# Reading a minibinder interface on a fungal superoxide dismutase

Target, a superoxide dismutase from leotiomyceta: MSVEKYELPRLPYALDALEPAISGQIMDLHYNKHHQTYITNLNNALAAQAEAFQSKNLLKQIELQPAIRFNAGGHINHTLFWQSLSPASSGDSNIQAVAGSLHSAIVKKWGSFDNFKAKFEATALAIQGSGWAWLVKDTENSGTQLEITTSKDQDLPPGGKQIVLGVDMWEHAYYLQYYNNKKEYVSKIWSVINWKVAEKRFQGDAKTIYGELIGLASKL

Starting binder, a 64-residue minibinder: MTLDEQAEAAYREFRALRRELGEGGPYSDEQKARQRAVHLKMIPADEVFAKNPALFARLRKYDF

Folding the sequences together gives this model.
Amino acid sequence: MSVEKYELPRLPYALDALEPAISGQIMDLHYNKHHQTYITNLNNALAAQAEAFQSKNLLKQIELQPAIRFNAGGHINHTLFWQSLSPASSGDSNIQAVAGSLHSAIVKKWGSFDNFKAKFEATALAIQGSGWAWLVKDTENSGTQLEITTSKDQDLPPGGKQIVLGVDMWEHAYYLQYYNNKKEYVSKIWSVINWKVAEKRFQGDAKTIYGELIGLASKL
Amino acid sequence: MTLDEQAEAAYREFRALRRELGEGGPYSDEQKARQRAVHLKMIPADEVFAKNPALFARLRKYDF
Repeated sequence: MSVEKYELPRLPYALDALEPAISGQIMDLHYNKHHQTYITNLNNALAAQAEAFQSKNLLKQIELQPAIRFNAGGHINHTLFWQSLSPASSGDSNIQAVAGSLHSAIVKKWGSFDNFKAKFEATALAIQGSGWAWLVKDTENSGTQLEITTSKDQDLPPGGKQIVLGVDMWEHAYYLQYYNNKKEYVSKIWSVINWKVAEKRFQGDAKTIYGELIGLASKL
Repeated sequence: MTLDEQAEAAYREFRALRRELGEGGPYSDEQKARQRAVHLKMIPADEVFAKNPALFARLRKYDF
């Protein structure tokens, strides 16, 4: 049985390109250490699952699922996160310039872009422990309803919630730069959000969002 | 001390320091140094937790 093997995606910018919002030190550790760890553990767990499947070891197959789920979620979430960021100088953080449809939908739902940001920040800051804050499109109810939601640890949003934007609220995303001050991290990250990518996700489907990871994501 | 025990100790120290210092800042240079030192221990601890998510889930449940 062939086993899928994942690798670290290429970053579309230099490690220090998101300064001052996200330091090059954090980007180096977050991308090269933390994200790589999720990939290494995922690949190892999938190889062990293939071996357990061939040997008909059902108990081992069951025991492997928490590690597969955690590390697959970590890999997917961080891949999407890097795509959601862009240097401040790129112009991609100007939502009105690059994301007209999404901007209109946000204003319709929350009254203004500033109101949306305040709601998103409040939701992100309310997460207890490690997790992710998400802007999603609910495809099961009315098809275009935007929603702010969260997930625990490395979980993806619930099924039927199409990812538009995710912000990593794990301490490893901000602590070396912002220490315990999560509020400052969340307020500063807006300057490096790639709203062009968010617009494509808003307009597209699961293949647009996940690309080659769509098969892995569908299993979570 | 096992790697799991080292990771648990680092996590508990991290959570205790977070409770002590709060989230508001500003932080003194000494407080920043303490926070960085604990975070450096959390880097290998997070690797342990990625291998053993059940351990991580147990620790965060009792800390919250």

The target's site runs from helical residues such as Leu29, His34 and Phe70, through an aromatic-rich stretch between Trp170 and Lys182, to loops bearing Gly129 and Asp153. The binder meets it with three helices and adjoining loops.

All structures here, and all verdicts on binding, are computed rather than measured. Each candidate carries one swap and is compared with the template, the best design so far. Residues belong to the binder unless assigned to the target.

## Helix 2 and its neighbour, helix 1

How does Q35Y affect the bound state?

Result: It is predicted to be strongly destabilised. Gln35, in helix 2, packs against target Tyr175 and Tyr179 and hydrogen-bonds to target Tyr175 and Asn180. Tyrosine touches all three without those bonds, and Ile43 and Glu47 lose contact with target Lys33. The bulky, rigid ring probably fits poorly and shifts the helix.

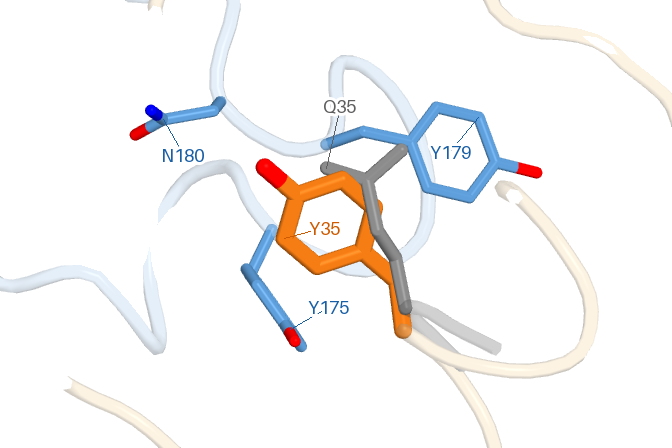
Q35Y beside target Tyr175, Tyr179 and Asn180, with the old side chain gray, the new one orange and target residues blue. Throughout, dashed lines are the polar contacts of just the one model drawn; the discussion ignores those that don't recur across predictions.

Before D46S goes on the order sheet, does it hurt binding?

Result: Yes, predicted binding suffers badly. Asp46, in helix 2, rests against target His34, and serine forms a hydrogen bond there. That bond apparently cannot make up for a shorter side chain with no negative charge.

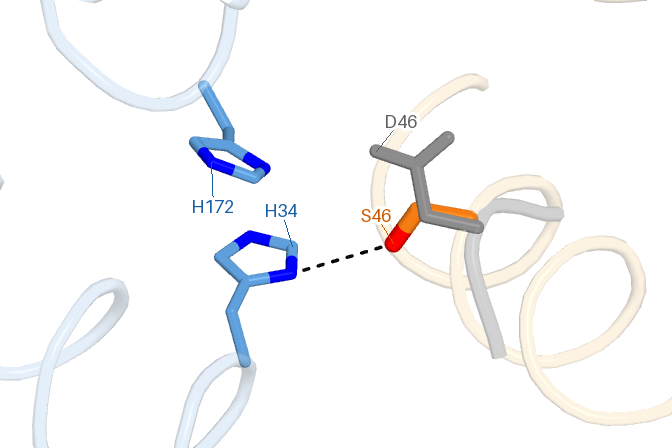
D46S with target His34 and His172.

Does R15M strengthen binding?

Result: No, computed binding stays about the same. Arg15, in helix 1, forms a salt bridge with target Glu171, whereas methionine finds no lasting contact. Arg18 now leans on that glutamate, and the bridge seems dispensable.

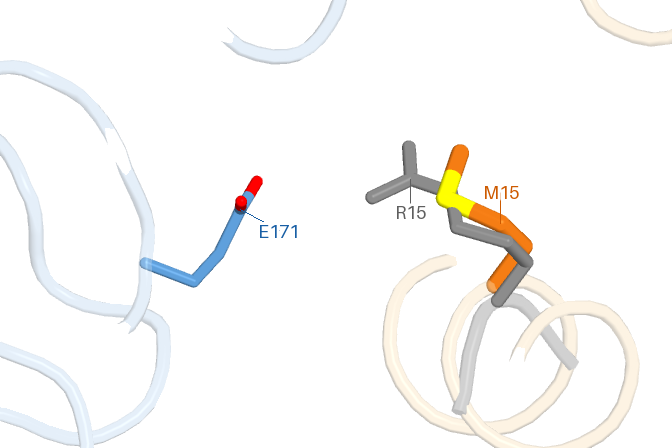
R15M with target Glu171.

Is F49I a help, a hindrance or neither?

Result: A major hindrance, as modelled. Phe49, in helix 2, only grazes target Phe70, yet with isoleucine the binder cannot be placed reliably. So faint a contact does not explain this; the ring may support the binder's own fold.

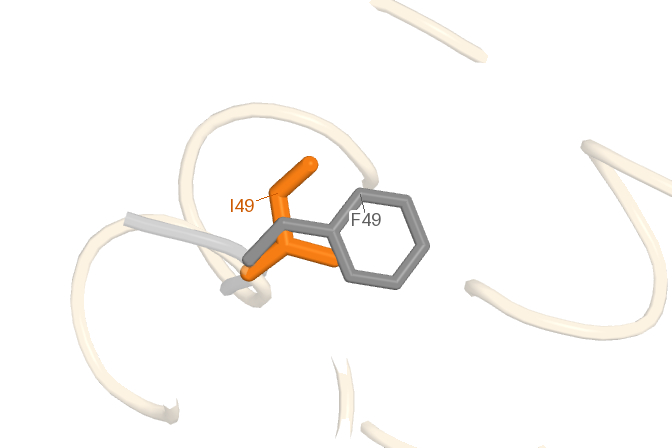
F49I, with no target residue near enough to draw.

Should H39F count as a gain-of-binding variant?

Result: Yes, it is predicted to gain binding, and it becomes the template. His39, in helix 2, sits against target His172, Tyr175 and Leu176. Phenylalanine keeps these partners and adds target Glu171, although Gln35 loses its hydrogen bonds to target Asn180. A larger, nonpolar ring probably suits this aromatic and aliphatic surface better.

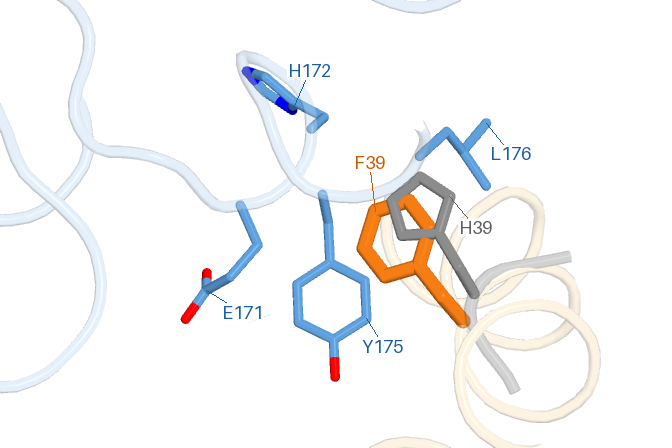
H39F among target Glu171, His172, Tyr175 and Leu176.

## The Asn180 edge and the hydrophobic patches

Which binds more tightly, the R18Q candidate or the template?

Result: Neither; the predictions look equivalent. Arg18, in helix 1, forms a salt bridge with target Glu171 and touches target Tyr175 and Asn180. Glutamine keeps only the packing and hydrogen bond with Asn180. It also removes a positive charge near target Lys182, which may offset the lost bridge.

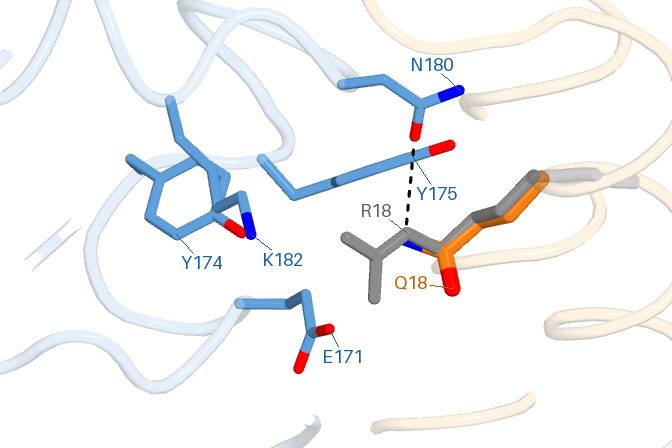
R18Q with target Glu171, Tyr174, Tyr175, Asn180 and Lys182.

What does F56N do to the bound state?

Result: The modelled complex is greatly destabilised. Phe56, in helix 3, lies against target Phe70, Asp153 and Trp170. Asparagine offers only a hydrogen bond to that aspartate, probably a poor exchange for covering two aromatic side chains.

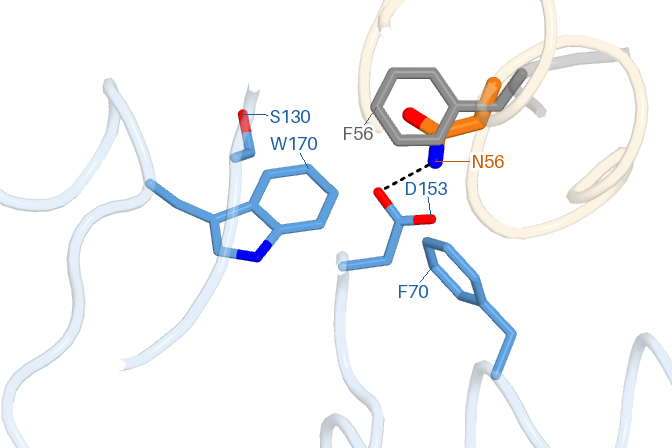
F56N with target Phe70, Ser130, Asp153 and Trp170.

Would ordering I43K mean giving up binding?

Result: Yes, a large loss is predicted. Ile43, in helix 2, nestles against target Leu29 and Lys33, and the lysine candidate has no dependable docked position. It plausibly sacrifices hydrophobic packing while bringing two positive charges together.

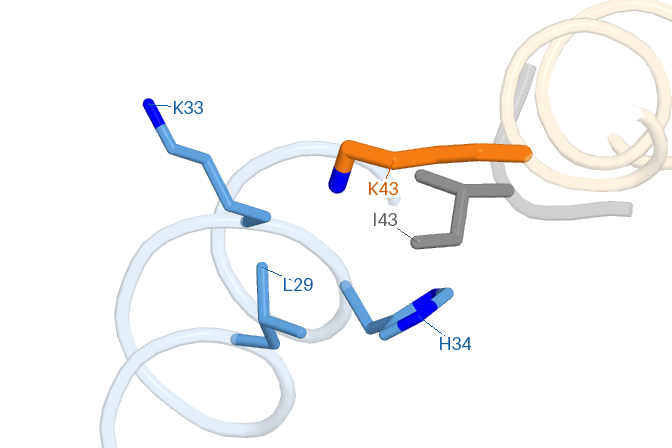
I43K with target Leu29, Lys33 and His34.

Does E23W tighten the binder's hold?

Result: No, computed binding gets much weaker. Glu23, in the loop after helix 1, forms a salt bridge with target Lys182. Tryptophan instead packs against that lysine and target Asn180, while Arg18 loses its hydrogen bond to Asn180 and Ile43 leaves target Lys33. The large ring may crowd this polar edge and disturb its neighbours.

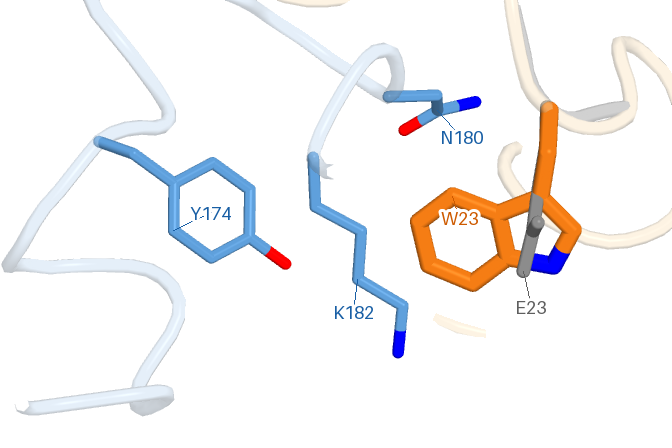
E23W with target Tyr174, Asn180 and Lys182.

What is the verdict on F56Q: help, hindrance or neither?

Result: A severe hindrance, by prediction. With glutamine replacing the ring that covers target Phe70, Asp153 and Trp170, no trustworthy binding arrangement emerges. Both amides fare poorly here, suggesting that the patch needs hydrophobic bulk.

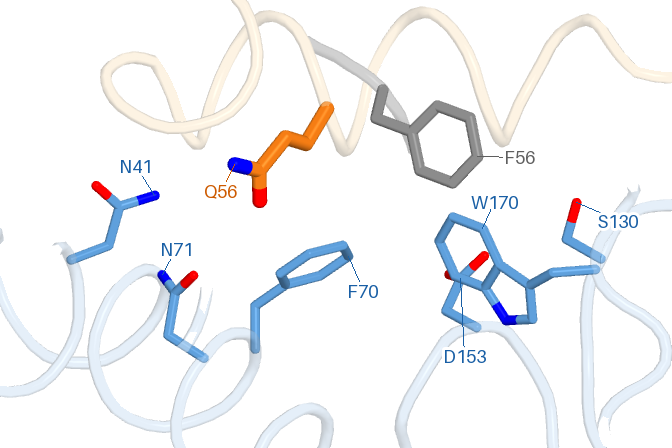
F56Q with target Asn41, Phe70, Asn71, Ser130, Asp153 and Trp170.

## The histidine cluster and the interface rim

Is D46E a swap that gains binding?

Result: Yes, a gain is predicted, and this candidate becomes the template, keeping Phe39. In the previous template, Asp46 only brushes target His34, Trp170 and His172. Glutamate packs against all three and hydrogen-bonds to His172, while Leu40 gains contact with target Leu176. The charge is unchanged, so the extra methylene's reach is the likely benefit, consistent with short serine faring poorly.

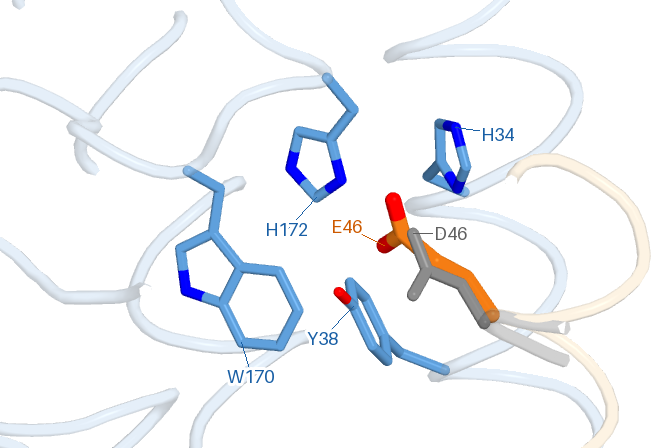
D46E with target His34, Tyr38, Trp170 and His172.

Between Q35M and the template, which holds the target more tightly?

Result: Neither has a computed advantage. Gln35 now simply packs against target Tyr175 and Tyr179. Methionine does likewise and touches target Asn180, which Tyr27 releases. Set beside the tyrosine candidate, this suggests that a slim, flexible shape matters more here than polarity.

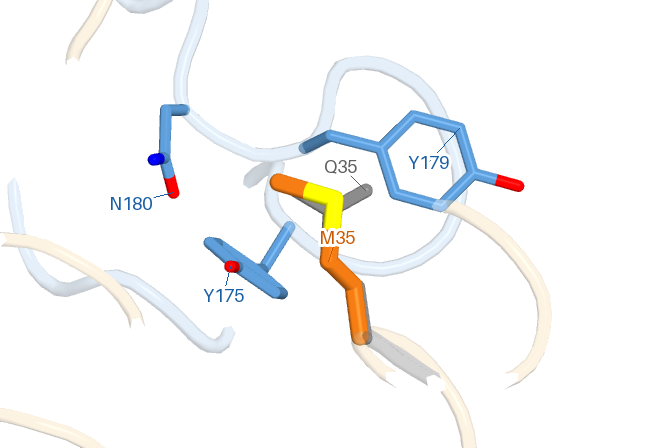
Q35M with target Tyr175, Tyr179 and Asn180.

How would you characterise the effect of R60N on the bound state?

Result: It is essentially unaltered in the prediction. Arg60, in helix 3, forms a salt bridge with target Asp153 and hydrogen-bonds to the backbone of target Gln128 and Ser130. Asparagine hydrogen-bonds to Asp153 and the Ser130 backbone, which apparently suffices, even though Arg15, Tyr27 and Leu40 lose contacts elsewhere.

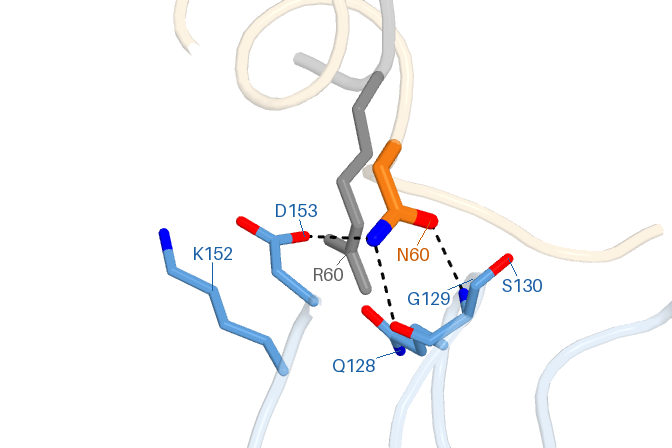
R60N with target Gln128, Gly129, Ser130, Lys152 and Asp153.

If G24H is ordered, should binding be expected to suffer?

Result: No, it is predicted to be essentially neutral. Glycine and histidine alike only skim target Asn181 from this loop position, so there is probably room to spare. Arg36 loses packing on target Tyr179 and Leu40 on target Leu176, without evident cost.

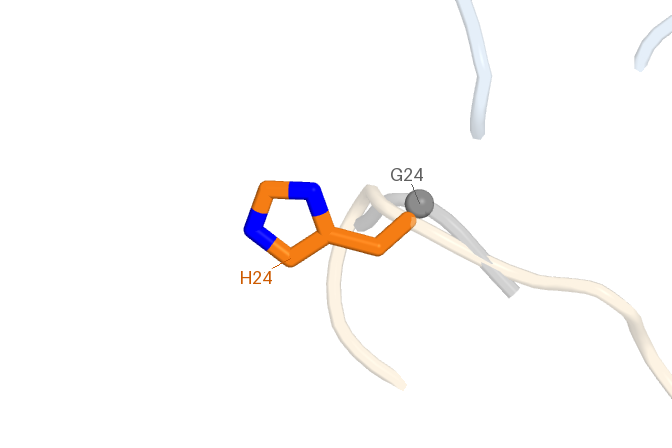
G24H, with no target residue near enough to draw.

Is binding stronger with E23P?

Result: No, modelled binding stays about level. Proline gives up the salt bridge to target Lys182 and scarcely reaches target Asn180; Arg15, Arg18 and Tyr27 also shed contacts. The bridge therefore looks optional, which points to bulk as tryptophan's problem.

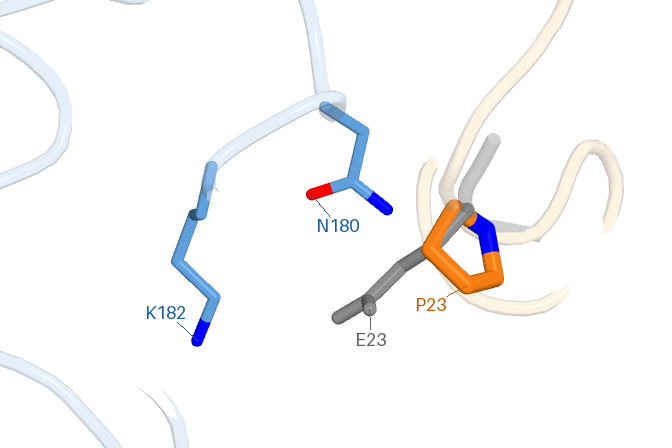
E23P with target Asn180 and Lys182.

Does R18K help, hinder or do neither?

Result: Neither, going by the prediction. Lysine keeps arginine's salt bridge to target Glu171 and packing on target Asn180, but drops its contacts with target Tyr174 and Tyr175. The Gly24 backbone gains hydrogen bonds to target Asn180 and Asn181, perhaps compensating.

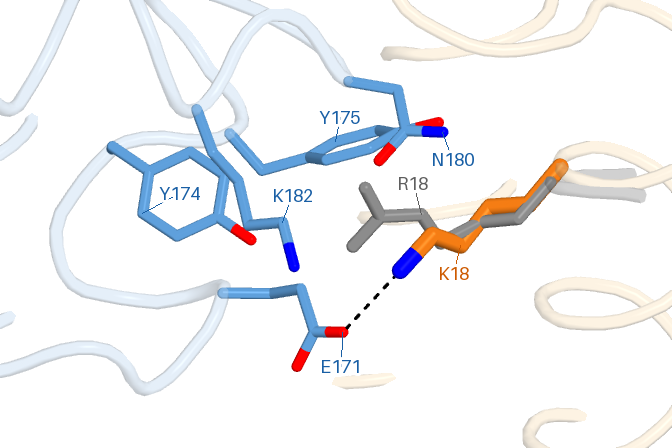
R18K with target Glu171, Tyr174, Tyr175, Asn180 and Lys182.

Does A50P qualify as a gain-of-binding variant?

Result: No, it loses a great deal of predicted binding. Ala50, in helix 2, tucks against target Tyr38 and Phe70, its backbone hydrogen-bonded to target Asn71. Proline keeps these contacts and adds target Thr37 and Asn41, but Leu40, Glu47 and Arg60 lose packing. Proline lacks the backbone NH that a helix uses, so distortion or crowding may outweigh the added contacts.

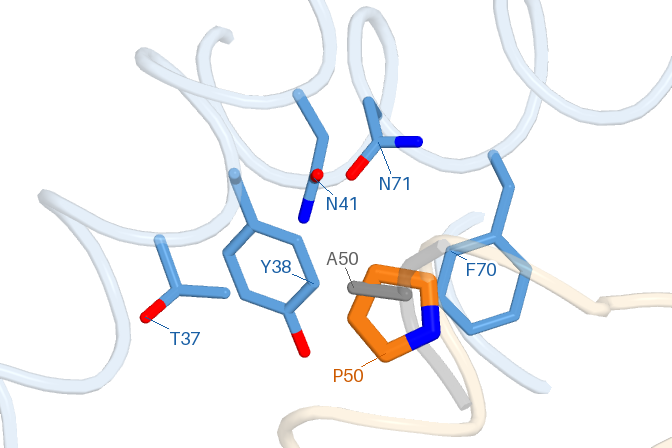
A50P with target Thr37, Tyr38, Asn41, Phe70 and Asn71.

## What this target wants from a binder

The best design carries H39F/D46E. It is predicted to bind far better than the starting binder, with a confidently modelled interface.

Its sequence: MTLDEQAEAAYREFRALRRELGEGGPYSDEQKARQRAVFLKMIPAEEVFAKNPALFARLRKYDF

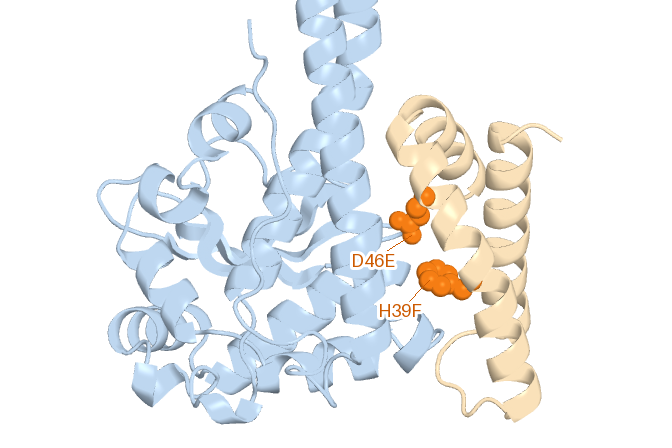
The whole final complex, with the target pale blue, the binder pale orange and the side chains that differ from the start as orange spheres.

The predictions favor an interface carried by helix 2 and the start of helix 3. They favor phenylalanine at 39 against target His172, Tyr175 and Leu176, and a glutamate at 46 long enough to reach target His34, Trp170 and His172. Hydrophobic Ile43 suits target Leu29, small Ala50 fits beside target Tyr38, and Phe56 covers target Phe70 and Trp170. Phe49 is worth keeping despite its minimal target contact.

The rim is more forgiving. Position 35 accepts flexible glutamine or methionine, position 24 accepts histidine, and the salt bridges from 15, 18, 23 and 60 can each be given up singly with little predicted change.

The models argue against bulky rings at 23 and 35, lysine at 43, serine at 46, isoleucine at 49, proline at 50 and polar amides at 56. On this surface, they favor side chains of fitting size and reach over those that merely add a contact.